# Side-chain requirements of a minibinder against a YhaV family toxin

The target was a bacterial YhaV family toxin from a type II toxin-antitoxin system. The site comprised a loop near its N-terminus, a helical stretch bearing charged and polar side chains, and a partly hydrophobic surface toward its C-terminus.

Target sequence: MTGLRHRSSAPDNPREPPARNGWKLYQWRAFGQLFADLIREVEQLEPADPRNFQSHRSTKRLAAIYRLITEIIPANPNSPEFRQGNTLGRENRHWFSAGFYERYRLFFRFRSDTRVIVYAWVNDDDTLRARGARSDAYAVFQRMLEAGAPPGDWDELLAQSEGLELPGE

The starting binder was a 69-residue minibinder with two helices: MDIIKMFKAEYKEFQKERKELLKEFKELYKKGDKFNKKEFKKLFKRYNKFQRDFDKFLKKFVKALANEQ

Here is the predicted structure of the unmutated complex.
Amino acid sequence: MTGLRHRSSAPDNPREPPARNGWKLYQWRAFGQLFADLIREVEQLEPADPRNFQSHRSTKRLAAIYRLITEIIPANPNSPEFRQGNTLGRENRHWFSAGFYERYRLFFRFRSDTRVIVYAWVNDDDTLRARGARSDAYAVFQRMLEAGAPPGDWDELLAQSEGLELPGE
Amino acid sequence: MDIIKMFKAEYKEFQKERKELLKEFKELYKKGDKFNKKEFKKLFKRYNKFQRDFDKFLKKFVKALANEQ
């Protein structure tokens, strides 16, 4: 009967986030929407083309993102490989990025004192095509930060975030 | 027209509504043993709708930024 809608946790009684390597994993709204849409897309590909769906670009993107957020980043979110330097501006050095394939970038922050990681955004194909050969993901995210979304304040960022929603949960 | 200025105006309205919803949740939780499940379900539906609207707003904004570049 009812189509089950995706639910956010209630305020002041949040759904417990998944944990990986002792890190509590959260998603900010923009990441969550993009990740959920990608999961849904791949779920439609498998029955439509069972023989070739694993080689489809969307399936590869999902696999790469899944490995990044559940394995690679939680293994050491402070790794130098995730530091973007001044690419997002000097005020935004506390933002980290992980690249996959040629032009995809995933942006996150973390706090070691509470062992929390927040995945804020990852670009998609629409963002890639909006700009030429330069990294459109960094330019777009820098403009998002300029607008205050995601917010620069950690407490506000976390208040706008929810536990990471993994497929099969 | 300045995309950031338009975004900030609309974002401010979303944050006002978020604050109002959080206040209503706090009032509901204060009831303790008089907690009304039906009232909670209605409030949670409003919160979920708010989140969907905010997600749509963010998606539109990100697309506008990508096209601006």

All structures and outcomes were computed, and none was checked by experiment. Each design was made from, and compared with, the best design so far, called the reference. Residues of the toxin are marked "target", and all others belong to the binder.

## The charged positions of helix 2 and the tail

D55->F/K59->H caused a large predicted loss of binding. In the reference, D55 formed a salt bridge with target R29 and K59 formed one with target D37, while both lay against target Q33. The variant could not be placed reliably on the target, so its contacts were unknown. Phenylalanine has no charge and histidine is mostly neutral, which suggested that giving up the two complementary charges was costly.

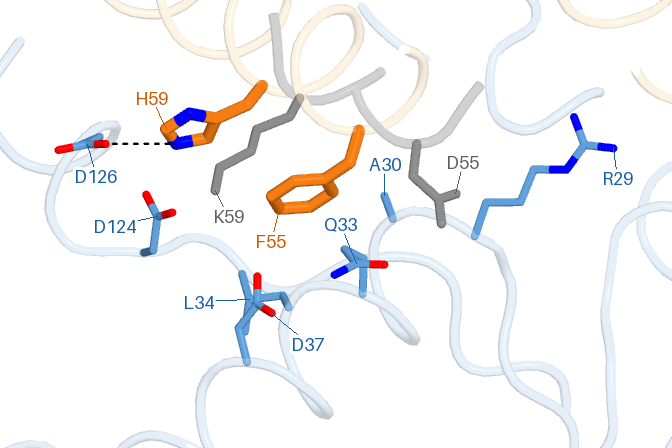
D55->F/K59->H near target R29, Q33 and D37, with old side chains in gray, new ones in orange and target residues in blue. Here and below, any dashes link polar atoms that lie close in one sampled model; the text counts only contacts that most of the models share.

D55->E/E68->D reduced predicted binding. E55 still paired with target R29, and D68, in the binder's tail, still paired with target R143. Elsewhere, Q15 and Q51 gained hydrogen bonds and Y29 left target D12. Since both charges were conserved, side-chain length may have mattered at one or both positions.

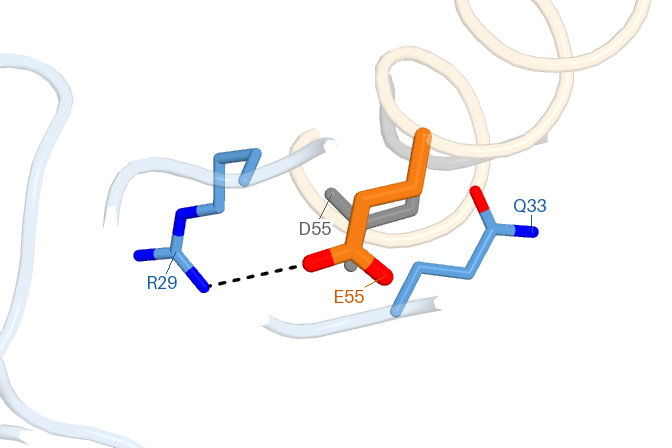
D55->E beside target R29 and Q33.

F44->R/N48->R improved predicted binding. F44 had rested on target A10, and N48 had only grazed target S8. Both arginines instead reached target D12, R44 by packing and R48 through a salt bridge. Positive charge plausibly suited this acidic point on the loop, although the two contributions could not be separated. Both mutations entered the reference.

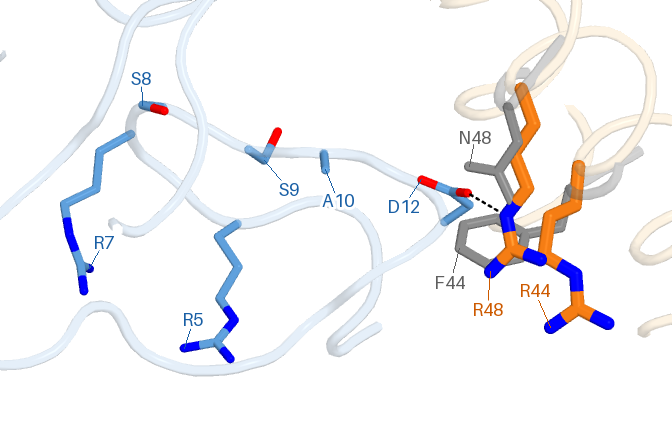
F44->R/N48->R with target S8, A10 and D12.

## The surface around target M144 and the neighbouring charges

F61->Y/L65->Q was predicted to destabilize the complex severely. Near the end of helix 2, F61 had covered target M144 and A147, while L65 lay against target V140 and R143. No dependable binding arrangement emerged for the variant. Both mutations brought polar groups to a largely nonpolar contact, where they would probably shed water without finding hydrogen-bond partners.

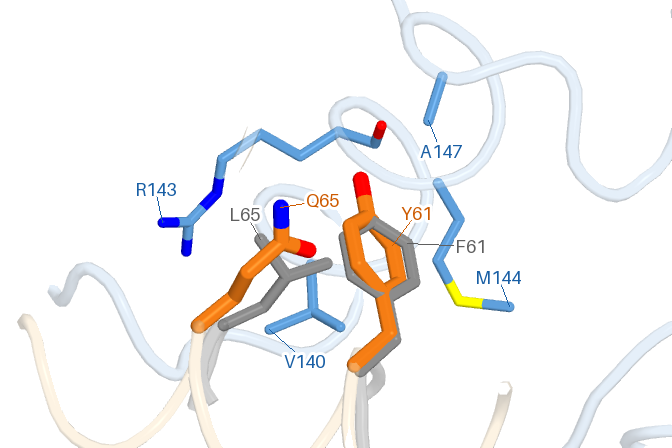
F61->Y/L65->Q, laid onto the earlier design's pose, with target V140, R143, M144 and A147.

With D55->E/K59->M, predicted binding was greatly reduced. E55 retained the salt bridge to target R29, but M59 lay against target Q33 and L34 and could not replace the lysine's pairing with target D37. The loss exceeded that of the earlier design containing E55, which pointed to the charge at position 59 without isolating it.

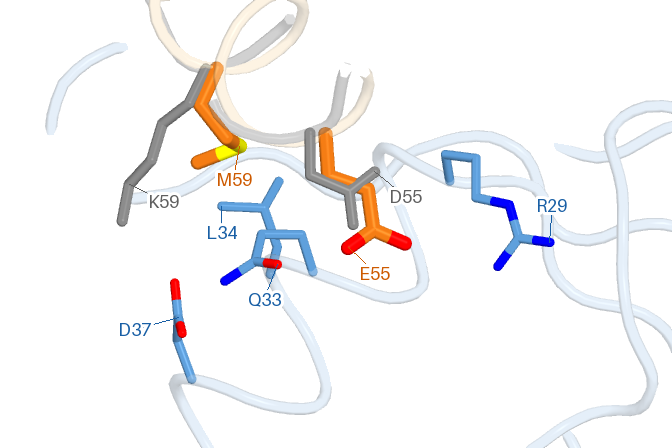
D55->E/K59->M with target R29, Q33, L34 and D37.

Y11->N produced a predicted gain. On helix 1, the tyrosine had lain over target G148 and A149 and made hydrogen bonds to target Q160 and the backbone of target G148. Asparagine bonded to the backbone of both target A147 and G148, suggesting that a short amide fitted this edge better than a large ring. Elsewhere, F54 gained contact with target W28 and R44 lost contact with target D12. The mutation was carried forward.

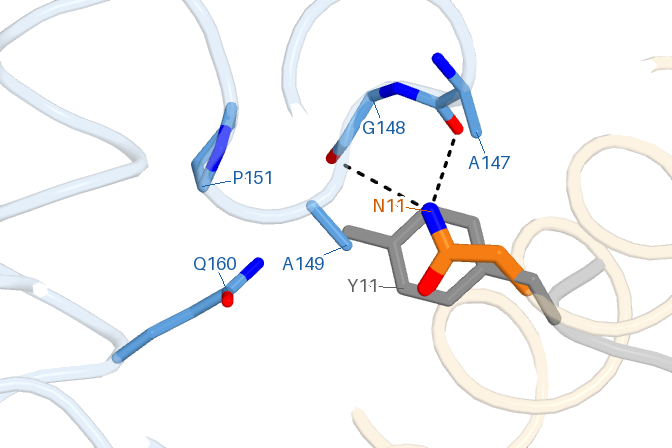
Y11->N with target A147, G148, A149 and Q160.

I4->V/K41->R was predicted to stabilize the complex. At the start of helix 1, valine touched target R143, E146 and A147 just as isoleucine had. Position 41, on helix 2, had no persistent partner before or after. The contacts therefore did not explain the gain. Both mutations were kept in the new reference.

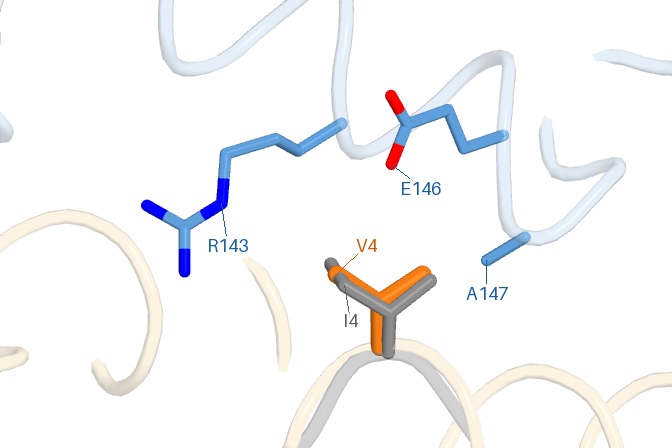
I4->V against target R143, E146 and A147.

L65->F/E68->L led to a predicted loss. F65 remained on target R143 but lacked the leucine's contact with target V140. L68 lay against target R134, and the glutamate's salt bridge to target R143 was gone. Either a poorly fitting ring or the missing charge could have been responsible.

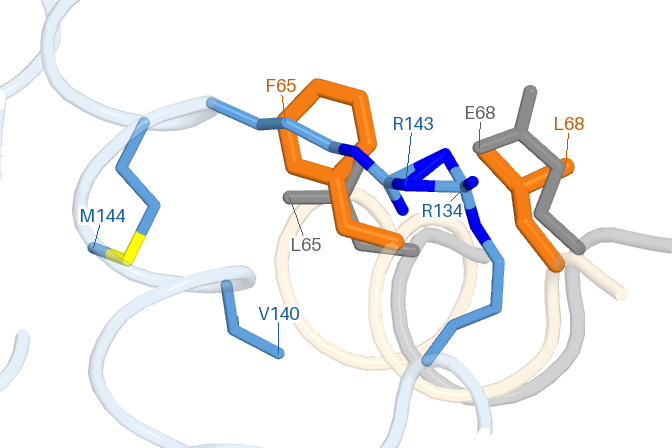
L65->F/E68->L with target R134, V140 and R143.

## The margins of the interface

R48->N/K56->Y left predicted binding essentially unchanged, and the reference was retained. R48 no longer held a steady contact in the reference, and the restored asparagine only brushed target S8 and S9. Position 56 had no lasting partner with either side chain. The earlier salt bridge from R48 to target D12 thus appeared dispensable by this stage.

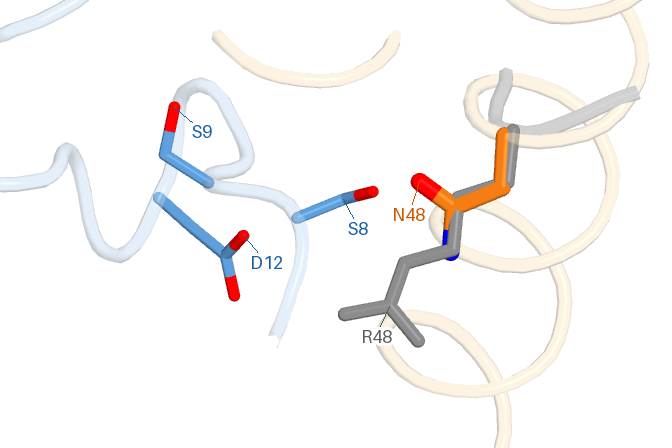
R48->N near target S8, S9 and D12.

L28->F/F40->L brought no appreciable predicted gain or loss. Position 28, on helix 1, stayed out of the interface, while L40, on helix 2, came just within reach of target D12. New hydrogen bonds linked Y29 to target D12 and D55 to target Q33 without evident benefit, and neither mutation was kept.

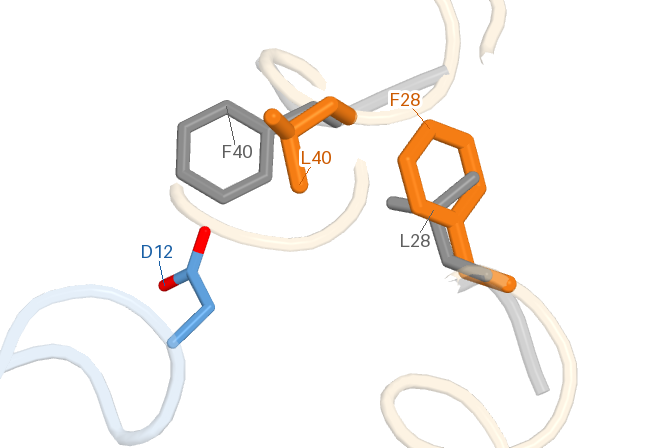
L28->F/F40->L with target D12.

Predicted binding was also about the same with F40->L/E68->L, which was not adopted. L40 again skimmed target D12. L68 gave up the salt bridge to target R143 for only glancing contact with target R134 and R143. That bridge therefore seemed to contribute little, making F65 the likelier cause of the loss with L65->F/E68->L.

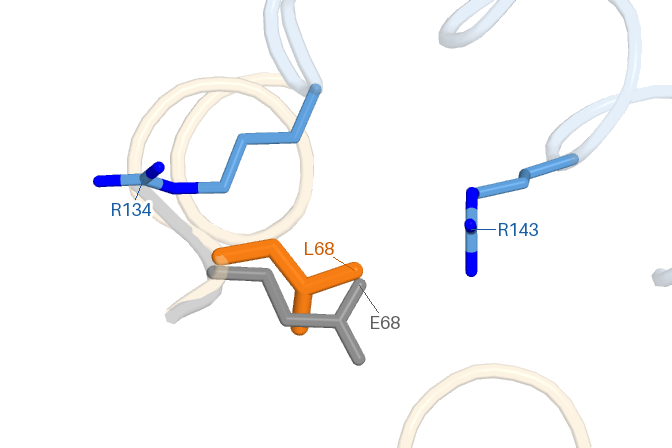
E68->L near target R134 and R143.

## The packing face of helix 2

Q51->L/L65->F was predicted to destabilize the complex. Both positions kept their partners, L51 on target R29 and F65 on target V140 and R143. Elsewhere, F54 lost contact with target W28, while R18 gained a salt bridge to target E156. The local contacts offered no clear cause, but a second loss involving F65 suggested that this surface accommodated leucine better than a rigid ring.

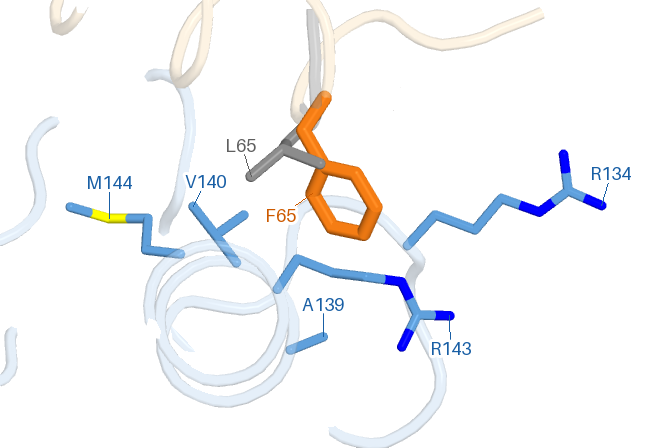
L65->F with target V140, R143 and M144.

Q15->L/L58->Y reduced predicted binding. On helix 1, L15 still touched target Q160 but could not make the glutamine's hydrogen bond. Y58 kept the leucine's contacts with target W28 and R29 but not with target A30. N11 also lost both of its bonds to the target backbone, so one or both mutations may have disturbed the seating of helix 1.

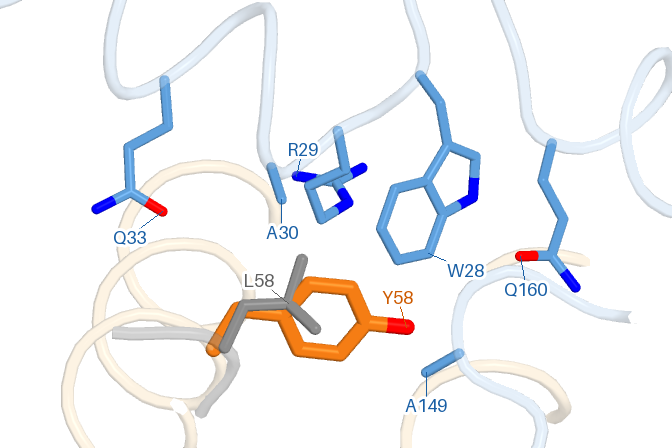
L58->Y with target W28, R29 and A30.

F40->L alone left predicted binding effectively unchanged and was not retained. Phenylalanine had no steady partner in the reference, and leucine made only marginal contact with target D12. The hydrogen bond from Y29 to target D12 appeared, as in both earlier designs containing L40, showing that an added contact need not bring a predicted gain.

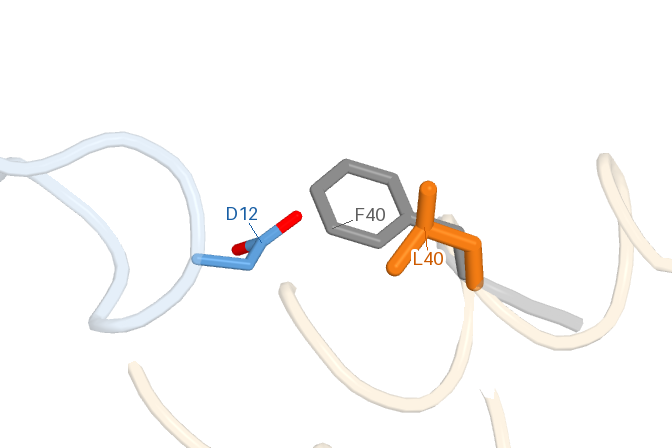
F40->L beside target D12.

A large predicted loss followed K8->D/D55->V. D8 touched target A147 as the lysine had, whereas V55 stayed against target Q33 but lost the salt bridge to target R29. The binder shifted on the target, and N11, Q51 and F54 each lost a contact. Removal of D55 was a plausible cause, although the charge reversal at position 8 could have contributed.

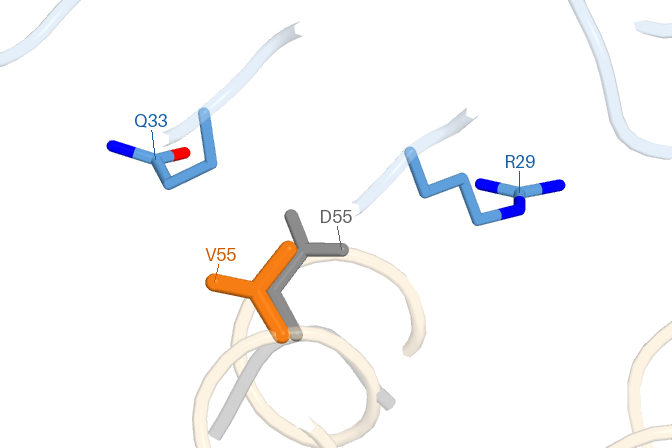
D55->V with target R29 and Q33.

Q51->L/V62->I made little difference to predicted binding, so the reference stood. L51 stayed on target R29, and the larger I62 reached target W121 in addition to target M144, which valine already touched. The tolerance of L51 here strengthened the inference that F65 had caused the loss with Q51->L/L65->F.

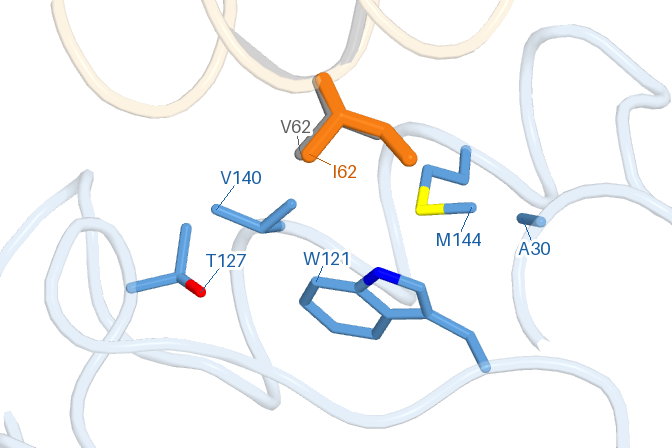
V62->I with target W121 and M144.

With F25->L/D55->L, predicted binding was reduced. On helix 1, L25 preserved the contact with target P11. L55 lay against target R29 and Q33 but could not form the aspartate's salt bridge, and Q51 lost its contact with that arginine. Nonpolar packing appeared a poor substitute for the charge pair, though the smaller side chain at position 25 may also have mattered.

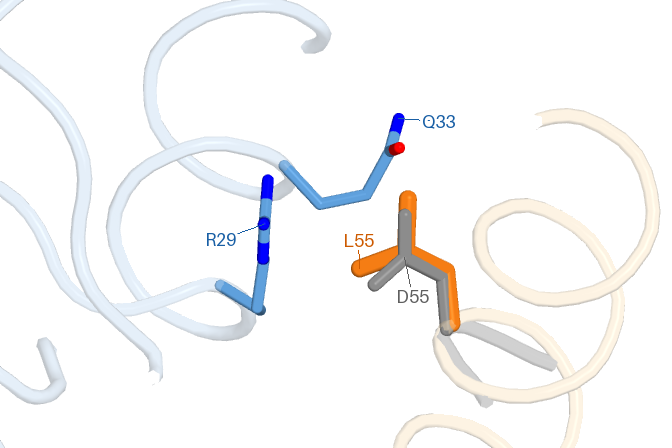
D55->L against target R29 and Q33.

F54->Y was predicted neither to stabilize nor to destabilize the complex appreciably, and it was not kept. Phenylalanine had touched target W28 and R29, whereas tyrosine touched only the arginine. Distant contacts also appeared with target M1 and L4. Either ring seemed acceptable at this position.

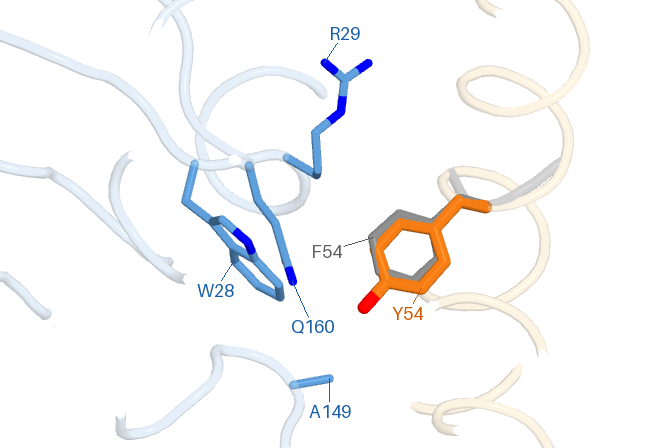
F54->Y with target W28 and R29.

## The interface as a whole

The best design carried I4->V/Y11->N/K41->R/F44->R/N48->R. Its predicted binding was greatly improved over the start, and its interface was modelled with confidence.

Final sequence: MDIVKMFKAENKEFQKERKELLKEFKELYKKGDKFNKKEFRKLRKRYRKFQRDFDKFLKKFVKALANEQ

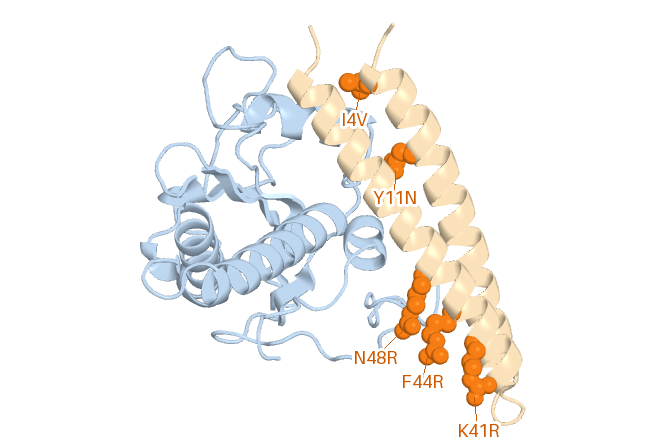
The final complex, with the target in pale blue, the binder in pale orange and side chains that differ from the start as orange spheres.

The predictions favored a helix 2 that combined complementary charges with nonpolar packing. The charges were an aspartate at position 55 facing target R29 and a lysine at 59 facing target D37. Every design that altered either showed a predicted loss, even with glutamate at 55, although neither was mutated alone. The packing came from an aromatic ring at 54 and leucine at 58 around target W28 and R29, phenylalanine at 61 and valine or isoleucine at 62 on target M144, and leucine at 65 on target V140 and R143.

On helix 1, the clearest preference was for asparagine at 11, bonded to the backbone of target A147 and G148. Valine at 4 and the arginines at 41, 44 and 48 arrived in paired mutations, so their individual value remained uncertain, and none of these arginines held a steady contact in the final model. Positions 28, 40, 48, 51, 56 and 68 each tolerated a substitution. The predictions argued against removing the charges at 55 and 59, placing aromatic rings at 58 or 65, and introducing polar groups at 61 and 65 together.